Designing a minibinder for a MarR family regulator

The target is a MarR family DNA-binding transcriptional regulator from Hyphomicrobiales.

Target sequence: MAPDDLRSEAVLMLVEAAKLCRALLGIELAEIGIHPGQDKLLRALYGNGEHSPSSLSKELRVRPPTVSKMLERLEAGGLIERDSHRSDHRRSIVRLSRDGEATLDAIDAVWKRLAEIATRDFSPETLRSAAAILGQMEENLATALHRLR

Starting binder sequence: GFEDLSPAGKAFLLAAYFVLREGLNSYEDVAESIREKLEELGLDDADEVYAAFEDMIEDFRDPEGFEDMLFFI

Every structure and outcome here comes from a computer's prediction of the interface, not from measurement.

1. The first round is G9Y, in the binder's first helix, where Gly9 only grazes target Ile27, Ala30 and Glu31. When you put G9Y into the binder, predicted affinity falls sharply. The variant cannot be placed on the target with confidence, so its contacts are unknown. Tyrosine probably needs more room than this close approach allows. The starting sequence remains the working design.

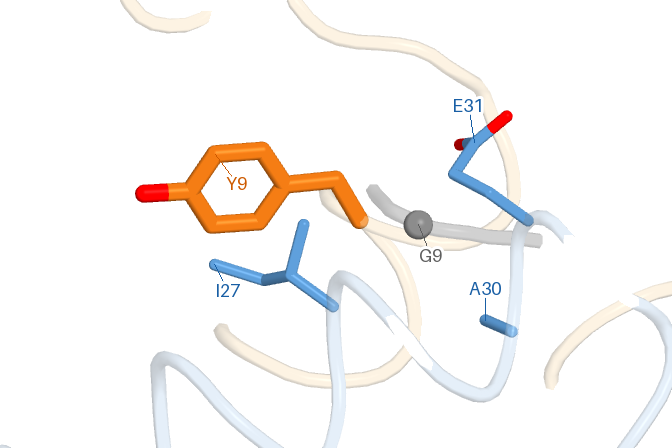
G9Y beside target Ile27, Ala30 and Glu31, with the old residue in gray, the new in orange and target residues in blue. Only one of the repeated predictions is pictured each time, with dashes for its possible hydrogen bonds; the text counts only contacts that most of the models share.

2. P63E replaces a proline in the binder's fourth helix that has no stable contact with the target. The variant behaves, in the prediction, much like the working design. Glutamate finds no lasting partner either, which may be why the added charge matters so little. The substitution is not kept.

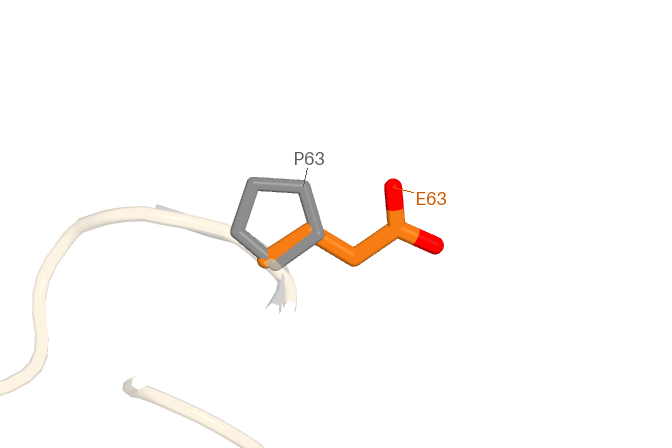
P63E, with no target residue near enough to show.

3. A15L enlarges a residue in the binder's first helix that makes no consistent target contact. It is likely an improvement in computed binding, and it joins the working design. Leucine does not engage the target either, and binder Asp55 loses a hydrogen bond to target His35, so the contacts do not explain the gain. Better packing within the binder is one possibility.

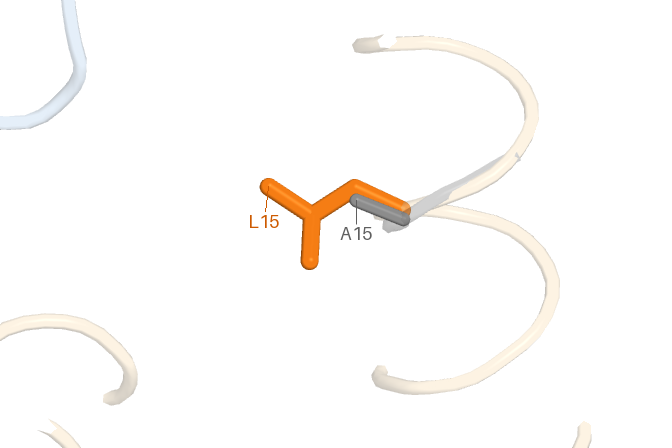
A15L, with no target residue in drawing range.

4. F72L and I73M change the binder's last two residues together. Phe72, ending the fourth helix, rests against target Pro36, Gly37, Lys40, Val62 and Met70, while Ile73 touches target Pro36 and hydrogen-bonds through its backbone to Arg22. The pair seems strongly favorable to predicted binding, and both are carried forward. Leu72 retains target Gly37, Val62 and Met70 and a backbone hydrogen bond to Lys40, whereas Met73 only brushes the target. Elsewhere, binder Met56 gains contact with target His35, and binder Glu64 and Asp68 engage target Arg63 more fully. The new tail may let the binder settle better, but neither substitution can be credited alone.

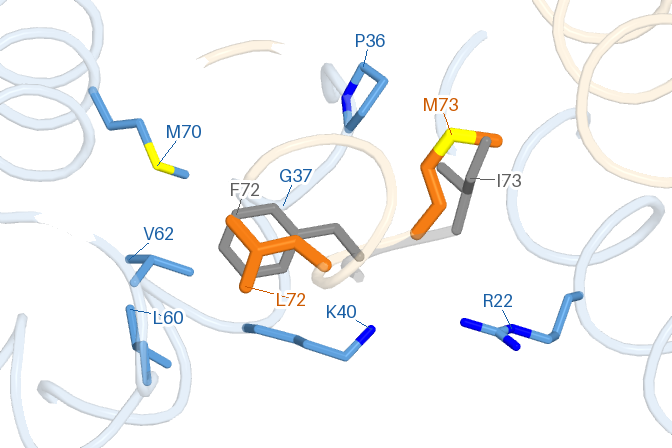
F72L and I73M among target Arg22, Pro36, Gly37, Lys40, Val62 and Met70.

5. D59W and D68Q replace two binder acids. Asp59, in a loop, touches target Lys69 and forms a salt bridge with Arg73. Asp68, in the fourth helix, lies against target Val62, Arg63 and Thr66, with a salt bridge to Arg63 and hydrogen bonds to its backbone and to Thr66. This pair versus the working design: much weaker predicted binding, so it is dropped. Trp59 and Gln68 still touch the target, but both salt bridges disappear, as does the bond to Thr66. Losing negative charge beside a basic surface is a plausible cause, though each substitution's share is unknown.

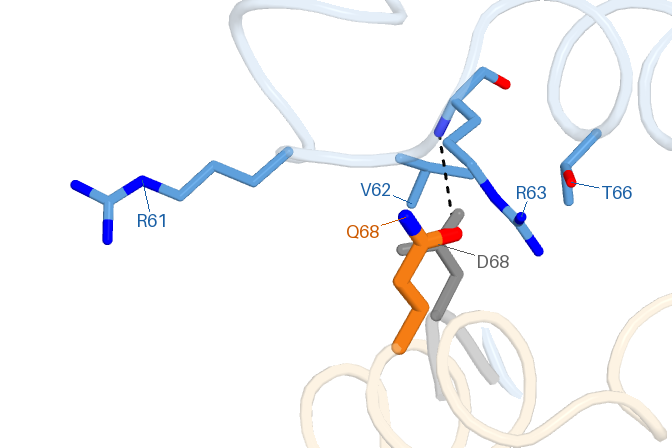
D68Q beside target Arg61, Val62, Arg63 and Thr66.

6. R21E reverses a charge in the binder's first helix, where Arg21 has no regular target partner. With R21E in the binder, predicted affinity holds. Glu21 sits near the like-charged target Glu16, while binder Leu20 gains contact with target Lys19. These effects may be small or may cancel. Arg21 stays.

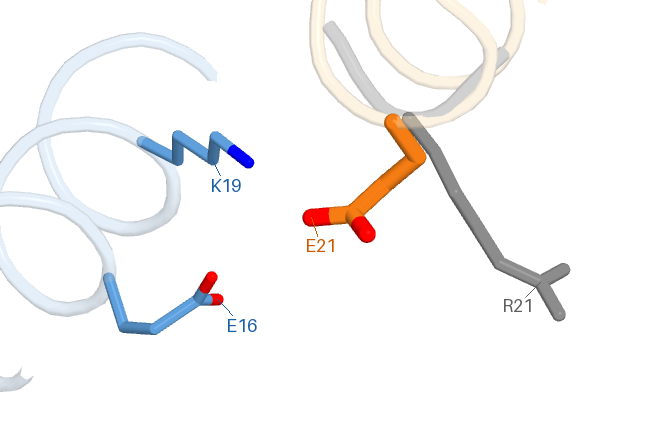
R21E near target Glu16 and Lys19.

7. G9F returns to binder Gly9 and its light contact with target Ile27, Ala30 and Glu31. The variant behaves as a badly compromised binder in the prediction and is discarded. As with tyrosine, no reliable bound arrangement emerges. Phenylalanine lacks tyrosine's hydroxyl, so the bulk of the ring is the likely problem in both.

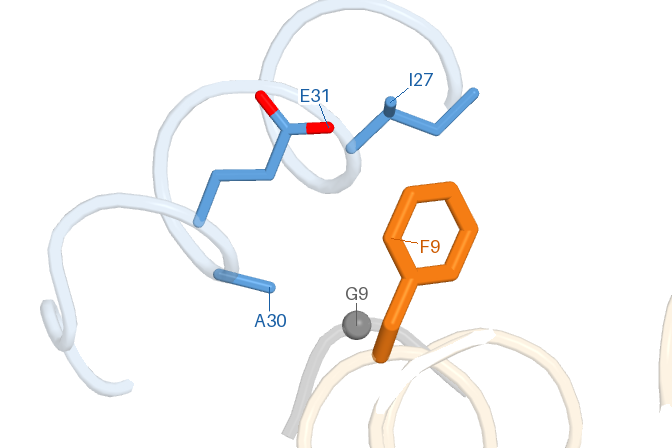
G9F beside target Ile27, Ala30 and Glu31.

8. E67Y and M73F come together. Binder Glu67, in the fourth helix, forms a salt bridge with target Arg63, and the terminal Met73 skims target Arg22, Pro36 and Lys40. The pair is likely a large setback for modelled binding and is left out. Tyr67 has no stable contact, while Phe73 presses against Arg22 and Pro36 and makes a backbone hydrogen bond to Arg22. Binder Met56, Met69 and Phe71 lose their respective contacts with target His35, Pro36 and Arg61. The missing salt bridge, a ring that displaces its neighbors, or both could be responsible.

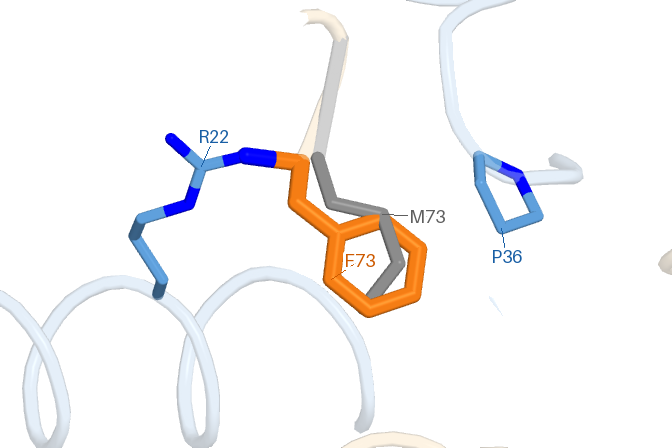
M73F beside target Arg22 and Pro36.

9. I57M alters the binder's third helix at a residue with no persistent target contact. Placed in the working design, it seems inconsequential for predicted binding. Methionine also stays clear of the target, so exchanging these hydrophobic side chains probably leaves the interface undisturbed. Ile57 is retained.

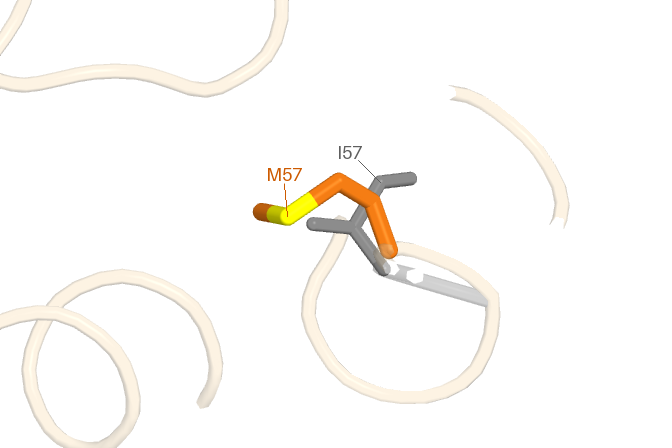
I57M, with no target residue close enough to appear.

10. D68E lengthens the binder acid that engages target Val62, Arg63 and Thr66. D68E versus the working design: equivalent in computed binding. Glutamate preserves the salt bridge and both hydrogen bonds. Nearby contacts reshuffle, with binder Asp62 gaining a salt bridge to target Arg63 as binder Glu67 loses its own. The site appears to accept either length of acid, and Asp68 stays.

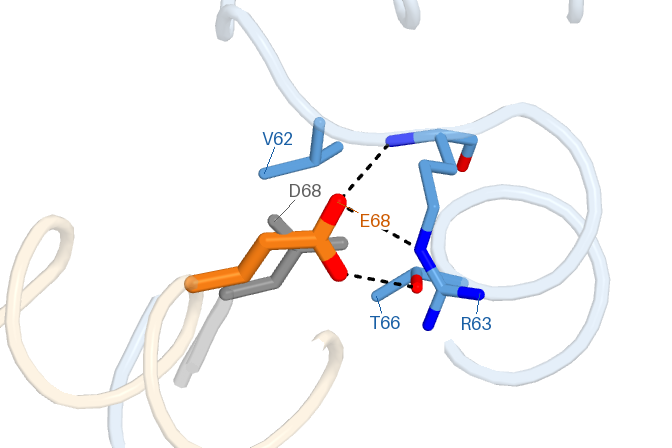
D68E beside target Val62, Arg63 and Thr66.

11. S6N sits in the loop before the binder's first helix, where Ser6 hydrogen-bonds to target Glu31 through both backbone and side chain. When you put in S6N, expected affinity is about unchanged. Asn6 keeps the backbone bond, leans on Glu31 and bonds to its backbone, and binder Gly9 adds a backbone bond to Glu31. One small polar residue seems able to stand in for another. The working design keeps serine.

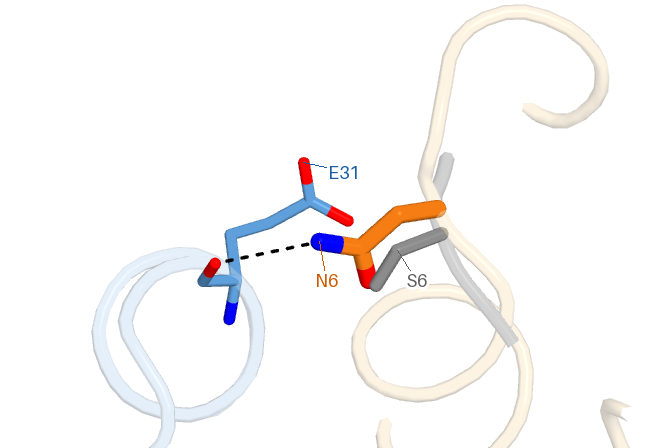
S6N beside target Glu31.

12. A8Y and D68N change binder Ala8, which meets target Ala30 from the first helix, and binder Asp68, the partner of target Val62, Arg63 and Thr66. The variant is predicted to be a far poorer binder and is set aside. Tyr8 reaches target His35 as well as Ala30. Asn68 keeps both hydrogen bonds but loses the salt bridge to Arg63, as does binder Glu67. Alongside rounds 5 and 10, this suggests that charge matters at position 68, although the bulky tyrosine could also contribute.

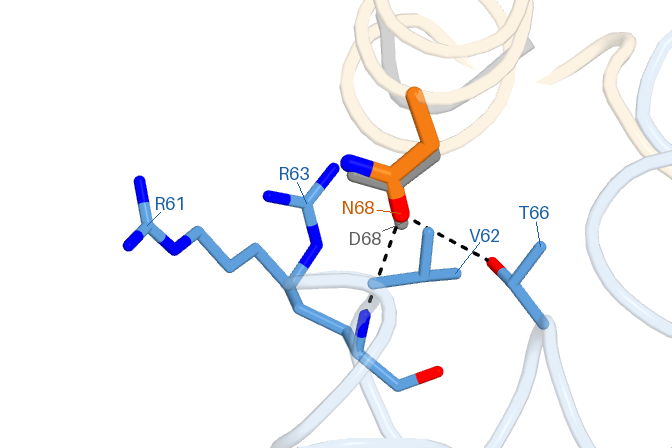
D68N beside target Arg61, Val62, Arg63 and Thr66.

13. M56L and F60Y affect the binder's third helix and the loop after it. Met56 contacts target His35 and Pro36, and Phe60 lies against target Thr66 and Met70. The pair is likely a wash for predicted binding and is not adopted. Both new residues keep those contacts, and Tyr60 adds a hydrogen bond to the backbone of target Pro36. Such a bond may bring little net benefit because it replaces bonds to water, or the substitutions may offset each other.

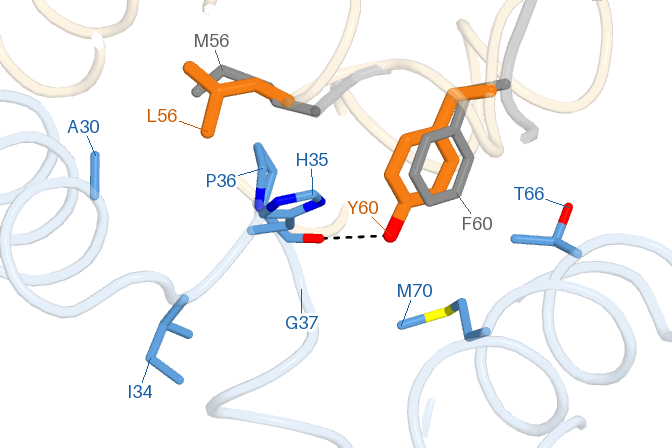
M56L and F60Y among target residues including His35, Pro36, Thr66 and Met70.

14. A8S adds a hydroxyl to binder Ala8, which rests on target Ala30. It seems to make little difference to modelled binding. Ser8 holds the same contact, though binder Met56 loses touch with target His35. Serine is presumably small enough to fit the same space. Alanine remains.

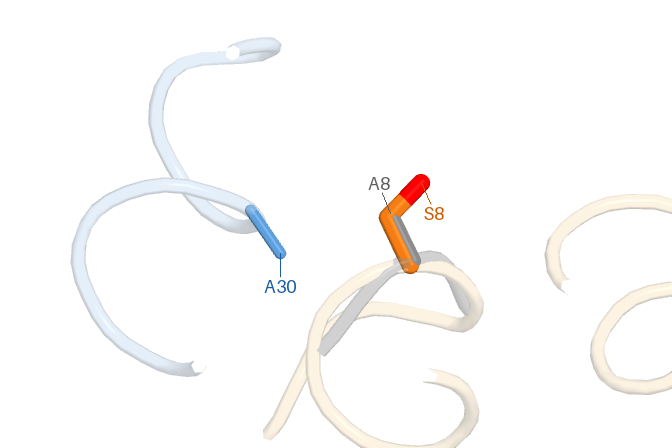
A8S beside target Ala30.

15. L13A trims a leucine in the binder's first helix that sits against target Ile27. L13A versus the working design: stronger predicted binding, so it is carried forward. Alanine still reaches Ile27, and no other contact changes to explain the gain. The shorter side chain may let the two helices meet with less crowding.

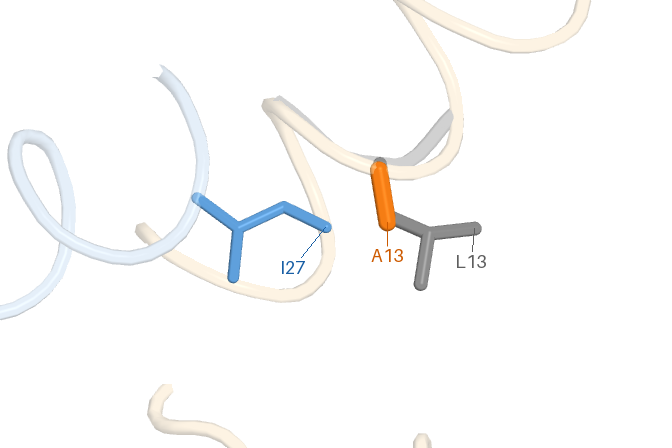
L13A beside target Ile27.

16. M73R puts a positive side chain at the binder's tip, where Met73 lightly touches target Arg22, Pro36 and Lys40. When you make this substitution, predicted affinity drops steeply. Arg73 lands near target Arg22, and binder Leu20 and Phe71 lose contact with target Ala23 and Arg61, respectively. Repulsion between the arginines probably unsettles this part of the interface. Met73 stays.

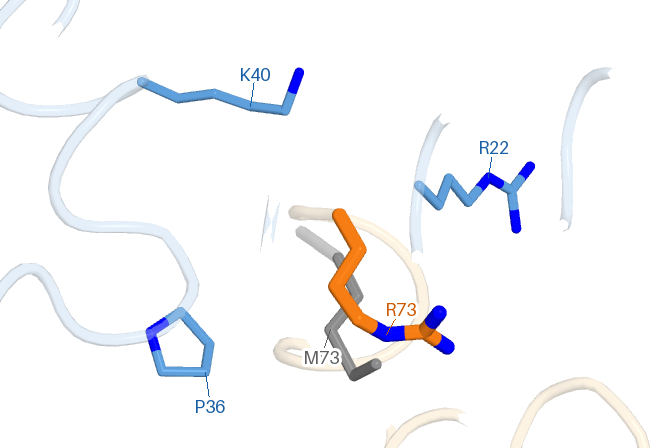
M73R beside target Arg22, Pro36 and Lys40.

17. L20M replaces a leucine in the binder's first helix that contacts target Arg22 and Ala23. In the prediction, the variant behaves as an equal of the working design. Met20 keeps Arg22 and trades Ala23 for target Lys19, apparently an even exchange of packing. Leucine is kept.

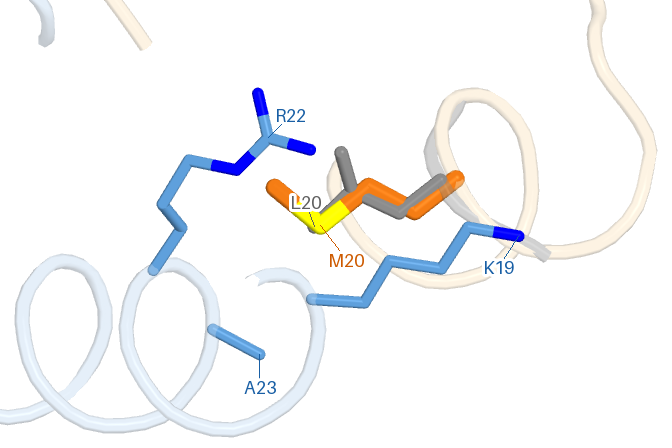
L20M beside target Lys19, Arg22 and Ala23.

18. L72E places an acid where binder Leu72 nestles against target Gly37, Val62 and Met70 and makes a backbone hydrogen bond to Lys40. It is likely a major setback for computed binding and is rejected. Glu72 forms a salt bridge with Lys40 and still touches Val62, but gives up Gly37 and Met70. Binder Leu20, Asp68 and Met69 also lose some packing. The new ion pair evidently cannot repay the cost of putting a charge on this largely nonpolar patch.

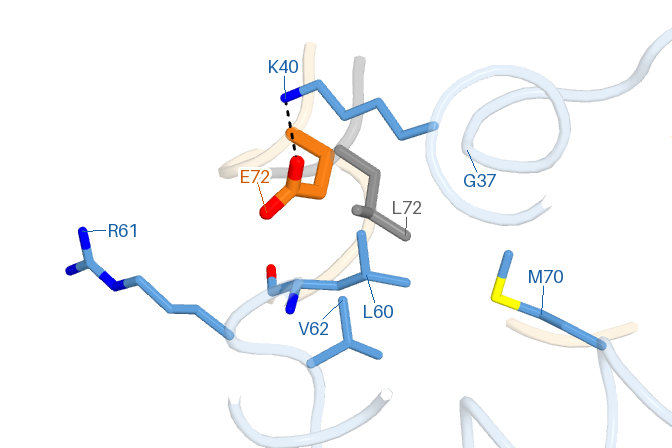
L72E among target residues including Gly37, Lys40, Val62 and Met70.

The best design overall is the one from round 15. It carries L13A, A15L, F72L and I73M, has a confidently modelled interface, and is predicted to bind far better than the starting sequence.

Final binder sequence: GFEDLSPAGKAFALLAYFVLREGLNSYEDVAESIREKLEELGLDDADEVYAAFEDMIEDFRDPEGFEDMLFLM

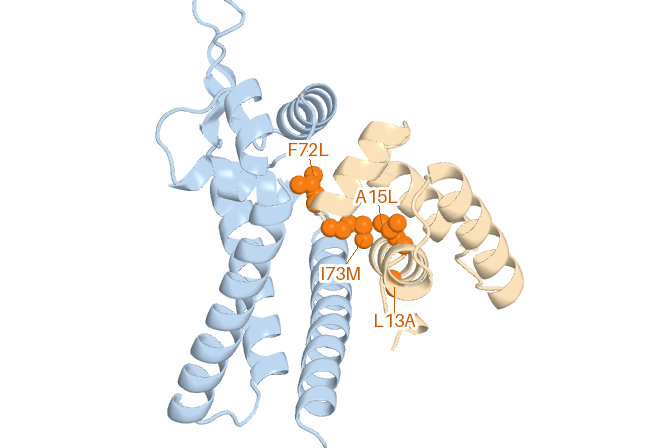
The final complex, with the target in pale blue, the binder in pale orange and side chains that differ from the start as orange spheres.

For this target, the predictions favor a first helix that fits closely against the target helix spanning Arg22 to Glu31. Binder Leu5, Phe12 and Leu20 supply hydrophobic contacts, with small residues at positions 8, 9, 13 and 16. Alanine is preferred to leucine at 13, and aromatic rings are best avoided at 9. Serine or asparagine at 6 can hydrogen-bond to target Glu31. Leucine is favored over alanine at 15, despite making no stable target contact.

They also favor acids facing target Arg63, Lys69 and Arg73, supplied by binder Asp55, Glu58, Asp59, Asp62, Glu64, Glu67 and Asp68. Position 68 accepts aspartate or glutamate. Both variants with a neutral amide there fare much worse, though each carries a second substitution.

Finally, the modelled interface covers target Pro36, Gly37, Val62 and Met70 with hydrophobic side chains from binder Met56, Phe60, Met69 and Leu72. Leucine followed by methionine is the favored ending among those tried. The predictions argue against an acid at 72, even one that gains a salt bridge, and against a positive side chain at 73 beside target Arg22.